The target was a MerR family transcriptional regulator from Bacteroidota.

Target sequence: MTNNEYITLASLCDHYQIEMTFIEDLKNNDLLEITYLENAPCIHQEALRHLEKMFRLHQDLQINVAGIDAVFHLLNQVEDLQHQIQNLQHRLQIYE

Starting minibinder sequence: SRENEREIESLIAALLERARNGVTEAQEEELWRRIKALHRSGGPAIKLAARLLAVPLELLVERRERRRAEEASGLGRRRNQ

In silico complex, binder last:
């Protein structure tokens, strides 16, 4: 069976030159979700873009996993606030 | 150095322009390259500045991805003959 939506960790690390220990650190800090398919650890292909962002912060700017966690926590808070603002603005436009 | 300080000022200006107009993949890649080069070339204070400049770039990238996901959802509802 071909599963086009998931990539094994083995294939990911070989193809993208990402260290397995970094993946494990991300998992242990709840920054990456691992799914087991046929007893192989995998990630969803849509998570690949996010993983690449986290990896470039680590590799290129020497930001550790705790720093990455803080960055994306803050970005999530900004996103939540932006959604709240957009929802309120949409409600105001409906009364027009 | 003064060269690094000028690059920081230039990166700030570029990020403000992208905040107004959005960021394409090519623009993201170029800005990331400049931030990485700044980090590599600078001492501790400049390295910190480079790391801090990465945060607004990531925000702009997240906004772009959210906008595209919303557009794809709207396109997915179109049923035509």

All structures and binding outcomes described here were predicted by computation, and none was measured.

The first mutant changed binder arginine 51 to methionine and ranked far worse than the starting design, which remained the current lead. From helix 3, Arg51 had hydrogen-bonded to the backbone of target Leu61 and rested against target Ile63. Methionine offered a flexible nonpolar chain but no hydrogen-bond donor, a plausible cause of the decline, although the mutant could not be placed reliably on the target.

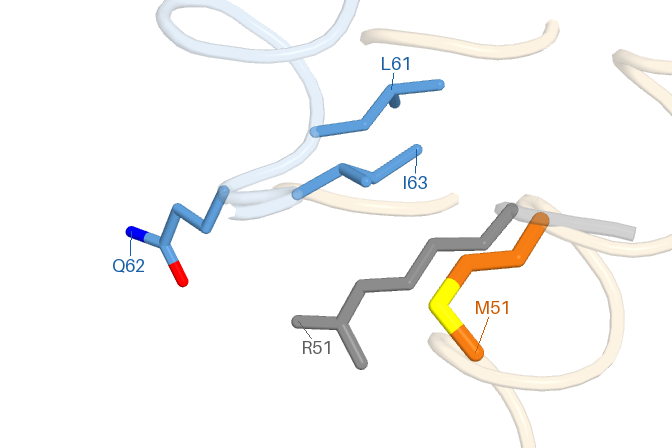
Arginine 51 to methionine, overlaid on the earlier design's pose, with the old side chain in gray, the new one in orange and target Leu61, Gln62 and Ile63 in blue. Only one of the repeated predictions is pictured each time, with dashes for its possible hydrogen bonds; the text goes by what most predictions agree on, which may be fewer bonds.

Changing leucine 59 to isoleucine had a negative predicted effect. Leu59, also in helix 3, had lain against target Leu75 and Val78, whereas the mutant gave no dependable model of the complex. Since size and hydrophobicity were preserved, shape was the likely difficulty: isoleucine's branch next to the backbone may have suited both the helix and this nonpolar patch less well.

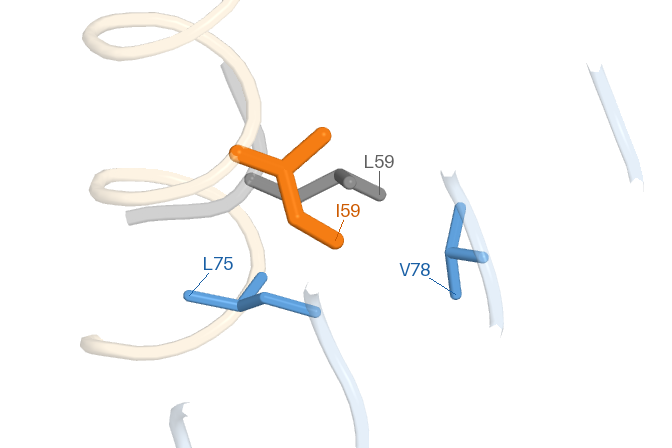
Leucine 59 to isoleucine, with target Leu75 and Val78.

The replacement of tryptophan 32 to glutamine was expected to give a much weaker binder. In helix 2, the indole of Trp32 had spread across target Arg56, Leu57, Asp60 and Leu61 and donated a hydrogen bond to Asp60. The mutant's binding mode was uncertain, but the smaller, polar glutamine probably could not substitute for so broad a surface, despite its own capacity for hydrogen bonding.

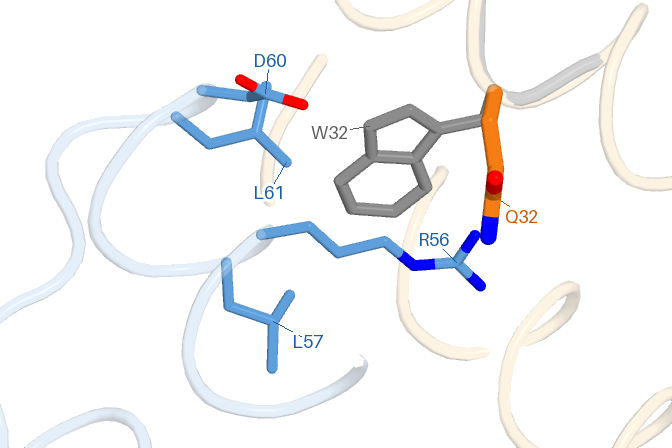
Tryptophan 32 to glutamine, overlaid on the earlier design's pose, with target Arg56, Leu57, Asp60 and Leu61.

Converting glutamate 70 to leucine left the ranking about the same, and the replacement was not kept. Neither side chain at this helix 3 position made a persistent contact with the target. A salt bridge appeared between binder Arg66 and target Glu79, without evident benefit.

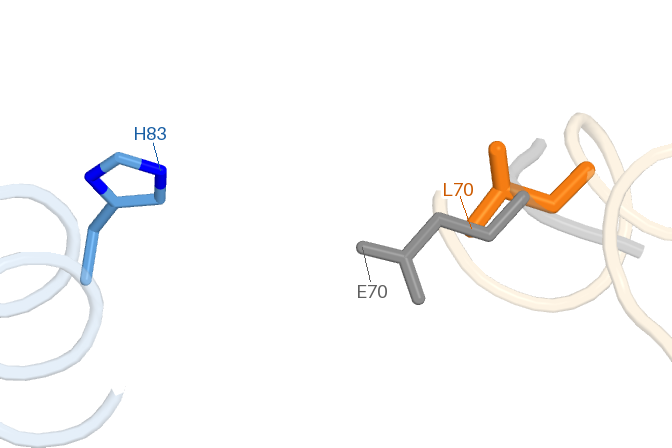
Glutamate 70 to leucine, with target His83.

For alanine 54 to leucine, the predicted effect was strongly negative. The methyl group of Ala54, in helix 3, had only grazed target Leu57 and Leu61, and no reliable arrangement emerged for the mutant. Such light contact did not necessarily signal spare room, and leucine may have crowded the target or neighboring binder side chains.

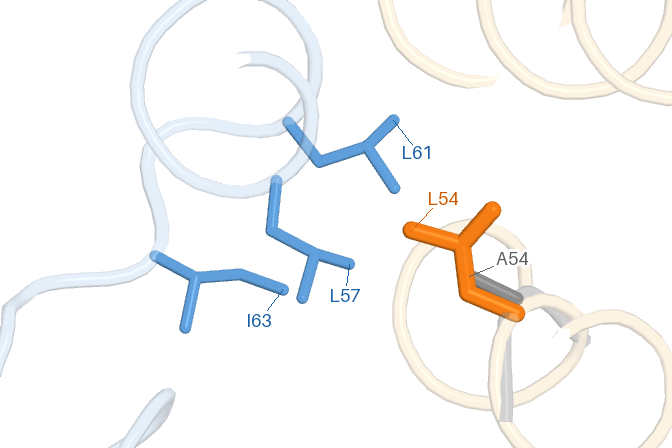
Alanine 54 to leucine, overlaid on the earlier design's pose, with target Leu57, Leu61 and Ile63.

The mutant carrying glutamate 62 to asparagine ranked better and became the current lead. At this helix 3 position, a salt bridge with target Lys53 gave way to a hydrogen bond with the same residue. Elsewhere, binder Glu28 gained a salt bridge with target Arg49, and binder Leu59 reached target Glu79. A neutral amide may have been preferable because it removed a negative charge near Glu79 while remaining compatible with the lysine.

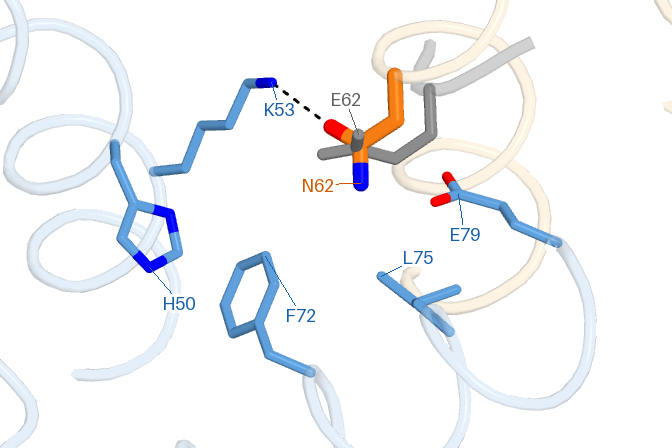
Glutamate 62 to asparagine, with target His50, Lys53, Phe72, Leu75 and Glu79.

On this background, changing glutamate 28 to leucine was expected to weaken binding. Glu28, in helix 2, had formed salt bridges with target Arg49 and Arg56, whereas leucine found no lasting partner. The salt bridge between binder Lys36 and target Asp60 also disappeared, as did a like-charge approach between binder Arg64 and target Arg49. A sizeable hydrophobic group seemed poorly matched to these charged surroundings.

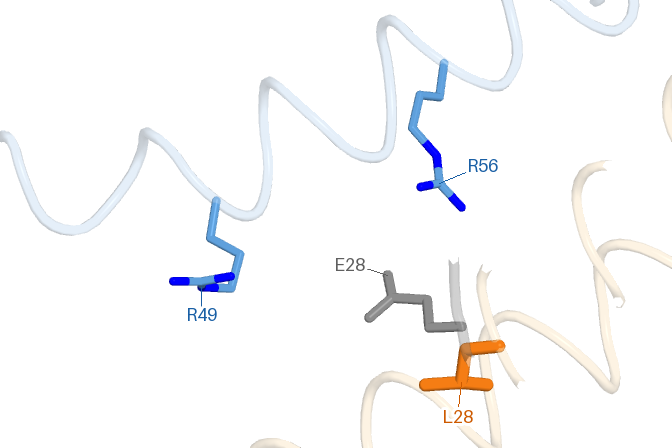
Glutamate 28 to leucine, with target Arg49 and Arg56.

A far worse ranking followed the replacement of histidine 39 to methionine. From helix 2, His39 had pressed against target Leu61 and Gln62 and hydrogen-bonded to the Leu61 backbone. The mutant's contacts could not be assigned with confidence. Methionine lacked both the polar group and the flat ring, and the ring may have mattered for fitting the place where the target helix ran into a loop.

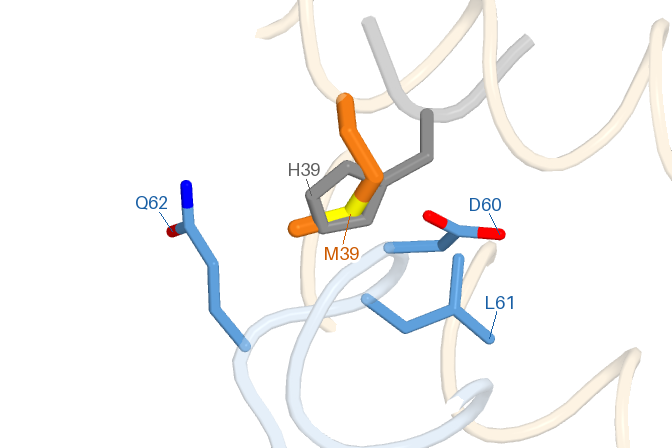
Histidine 39 to methionine, with target Asp60, Leu61 and Gln62.

Changing glutamate 28 to tyrosine had a large negative predicted effect. The carboxylate that had paired with target Arg49 and Arg56 was removed, and the modelled binder had no well-defined position. Because the decline exceeded that with leucine, which had also removed the charge, aromatic bulk probably imposed a cost of its own.

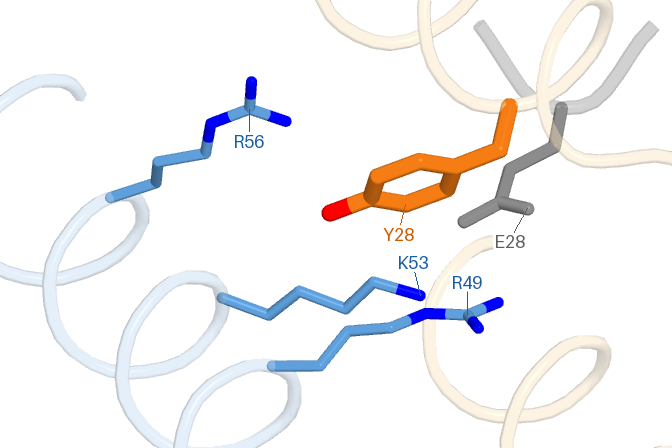
Glutamate 28 to tyrosine, with target Arg49, Lys53 and Arg56.

The glutamate 28 to tryptophan mutant was expected to be a much weaker binder than the current lead. No trustworthy complex showed what took the place of the salt bridges to target Arg49 and Arg56. The result nevertheless supported the inference that large, mostly nonpolar side chains did not suit this position.

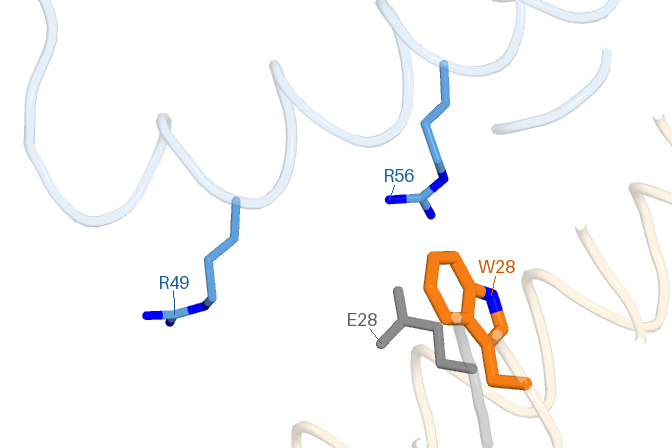
Glutamate 28 to tryptophan, with target Arg49 and Arg56.

With the replacement of lysine 36 to tyrosine, the design ranked far worse. Lys36, in helix 2, had lain along target Asp60 and formed a salt bridge with it. A rigid, neutral ring presumably could not reproduce that pairing, although the mutant's placement was too uncertain to distinguish lost charge from poor fit.

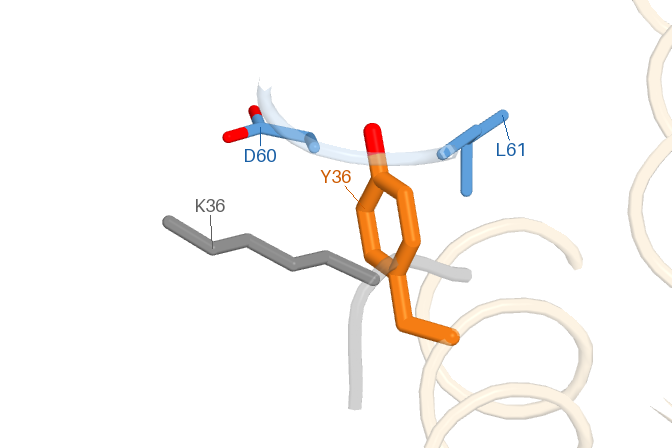
Lysine 36 to tyrosine, with target Asp60 and Leu61.

The predicted effect of asparagine 62 to glutamine was essentially neutral, so Asn62 was retained. The hydrogen bond to target Lys53 was lost, and the longer amide merely brushed target Lys53, Phe72, Leu75, Asn76 and Glu79. The similar standing of the two amides suggested that shedding the original negative charge mattered more than that particular bond.

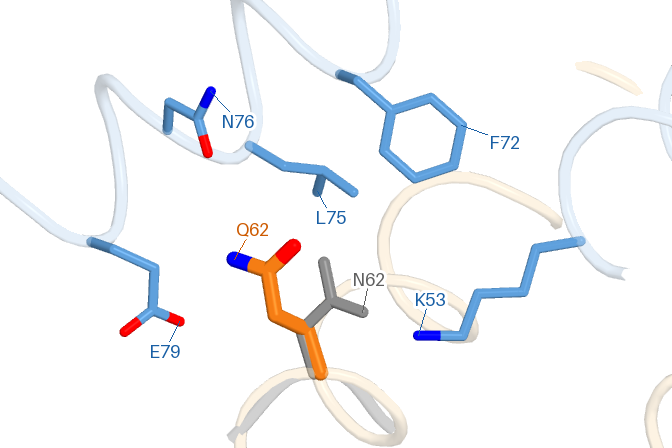
Asparagine 62 to glutamine, with target Lys53, Phe72, Leu75, Asn76 and Glu79.

Changing arginine 63 to glutamine had a positive predicted effect, and this mutant, which also carried Asn62, became the current lead. Arg63, in helix 3, had made only glancing contact with target Gln82, whereas Gln63 hydrogen-bonded to it. The shorter side chain, able to both donate and accept hydrogen bonds, appeared better matched to the target amide.

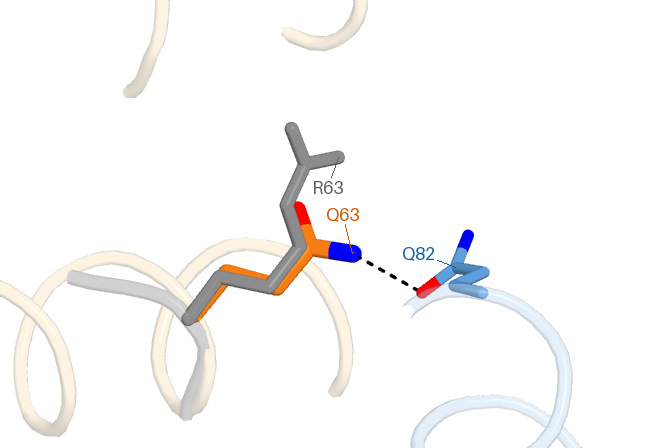
Arginine 63 to glutamine, with target Gln82.

The leucine 59 to valine mutant ranked worse. Leucine had spanned target Leu75, Val78 and Glu79, but valine retained only Val78, and a new contact between binder Glu58 and target Leu75 did not compensate. Together with the isoleucine result, this pointed to a need for leucine's reach, with the branch set farther from the backbone.

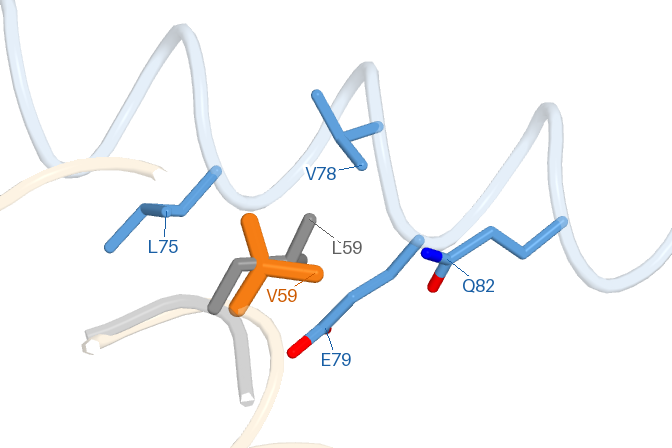
Leucine 59 to valine, with target Leu75, Val78, Glu79 and Gln82.

Converting glutamate 58 to leucine was expected to yield a stronger binder, and Leu58 joined Asn62 and Gln63 in the current lead. Glu58, in helix 3, had leaned on target Lys53 and formed a salt bridge with target Arg56. Leucine gave up the bridge, kept the Lys53 contact and settled against target Leu57 and Leu75. Meanwhile, target Arg56 exchanged binder Glu28 for binder Glu29 as a partner. The gain plausibly came from covering nonpolar surface while the arginine remained paired.

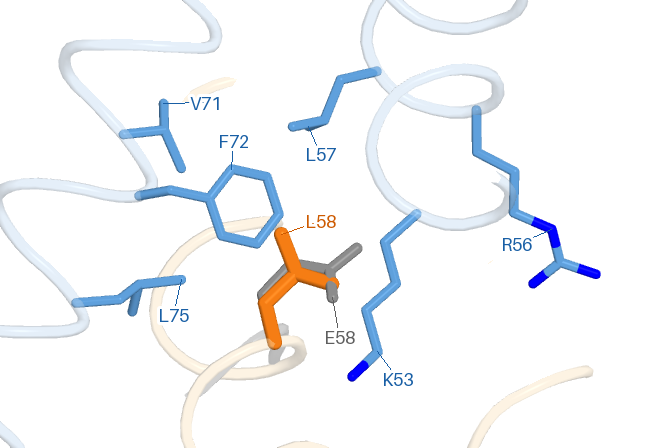
Glutamate 58 to leucine, with target Lys53, Arg56, Leu57, Val71, Phe72 and Leu75.

The replacement of glutamate 28 to serine made little difference to the ranking and was not adopted. By then Glu28 bridged only to target Arg49, and serine made no consistent target contact. Binder Arg64 also ceased to sit close to Arg49, so reduced repulsion may have offset the lost attraction.

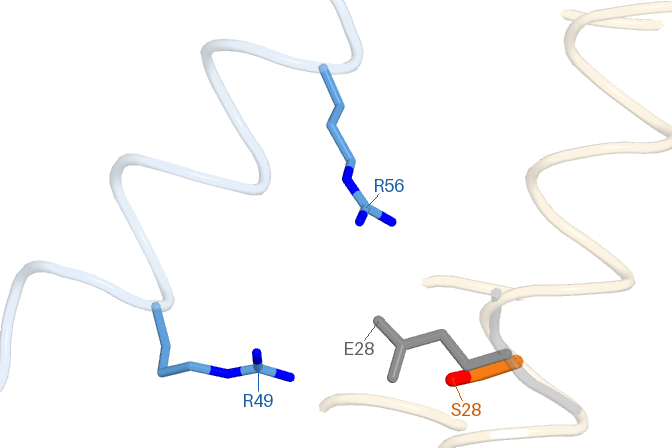
Glutamate 28 to serine, with target Arg49 and Arg56.

The glutamate 28 to glutamine mutant ranked about level with the current lead, which kept Glu28. Glutamine lost the salt bridge to target Arg49 and only skimmed target Arg56, so the charge appeared dispensable in this design. Polar replacements had fared better here than bulky hydrophobic ones, but the comparison was imperfect, since the latter were tested before binder Glu29 had engaged Arg56.

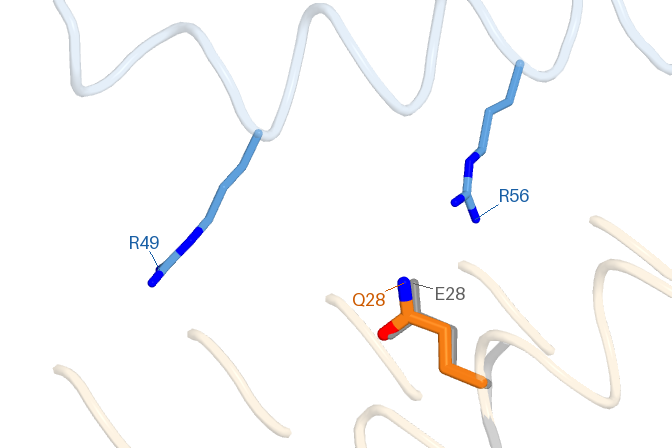
Glutamate 28 to glutamine, with target Arg49 and Arg56.

Changing histidine 39 to tyrosine had no appreciable predicted effect, and His39 stayed. Tyrosine preserved the contacts with target Leu61 and Gln62 without the backbone hydrogen bond. Binder Arg51 gained a hydrogen bond to the backbone of target Gln62, and binder Arg66 met target Glu79, while binder Trp32 lost contact with target Leu57. Set beside methionine, this suggested that a ring mattered more than histidine's hydrogen bond, although the other adjustments may have compensated.

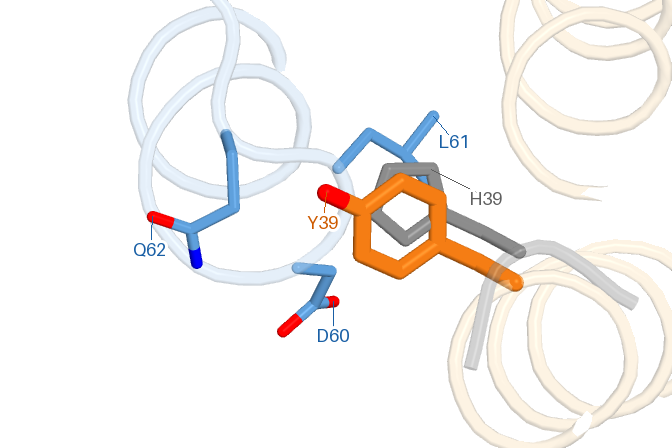
Histidine 39 to tyrosine, with target Asp60, Leu61 and Gln62.

For arginine 51 to tyrosine, the predicted effect was strongly negative. Tyrosine lay against target Leu61 and Ile63 but did not reproduce arginine's hydrogen bond to the Leu61 backbone. A restored salt bridge from binder Glu28 to target Arg56 and a new contact from binder Val55 to target Leu75 did not rescue the mutant. As with methionine, nonpolar surface seemed a poor substitute for a long, positively charged donor.

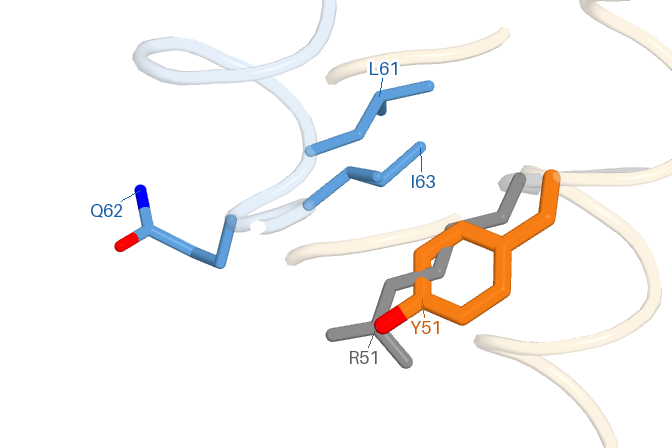
Arginine 51 to tyrosine, with target Leu61, Gln62 and Ile63.

The best design overall combined glutamate 58 to leucine, glutamate 62 to asparagine and arginine 63 to glutamine, all in helix 3. It ranked far better than the starting design, and its interface was predicted with confidence. In that model, binder Asn62 hydrogen-bonded to target Glu79 as well as Lys53.

Final minibinder sequence: SRENEREIESLIAALLERARNGVTEAQEEELWRRIKALHRSGGPAIKLAARLLAVPLLLLVNQRERRRAEEASGLGRRRNQ

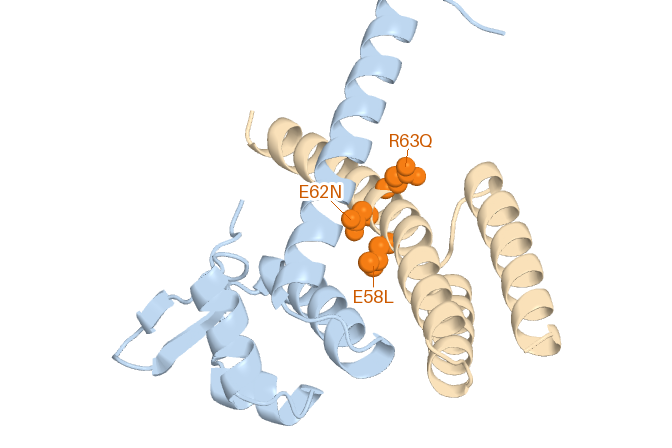
The whole final complex, with the target in pale blue, the binder in pale orange and the side chains that differ from the start as orange spheres.

Taken together, the predictions favored a binder that engaged the target from Arg56 to Ile63 with a broad aromatic surface at binder position 32, lysine at 36 opposite target Asp60, a histidine or tyrosine ring at 39, and arginine at 51 reaching the backbone of target Leu61. Along helix 3, they favored a small residue at 54 and leucines at 58 and 59 against target Leu57, Leu75 and Val78. Neutral amides were preferred at 62, near target Lys53 and Glu79, and at 63, facing target Gln82. Position 28 accepted glutamate, serine or glutamine once Leu58 was present.

The predictions disfavored bulky hydrophobic or aromatic residues at binder position 28, leucine at 54, and side chains branched next to the backbone at 59. They also weighed heavily against giving up the ring at 32 or 39, or the long basic side chain at 36 or 51. Salt bridges were not all worth preserving: at 58 and 62, the models preferred uncharged side chains that matched the surrounding target surface.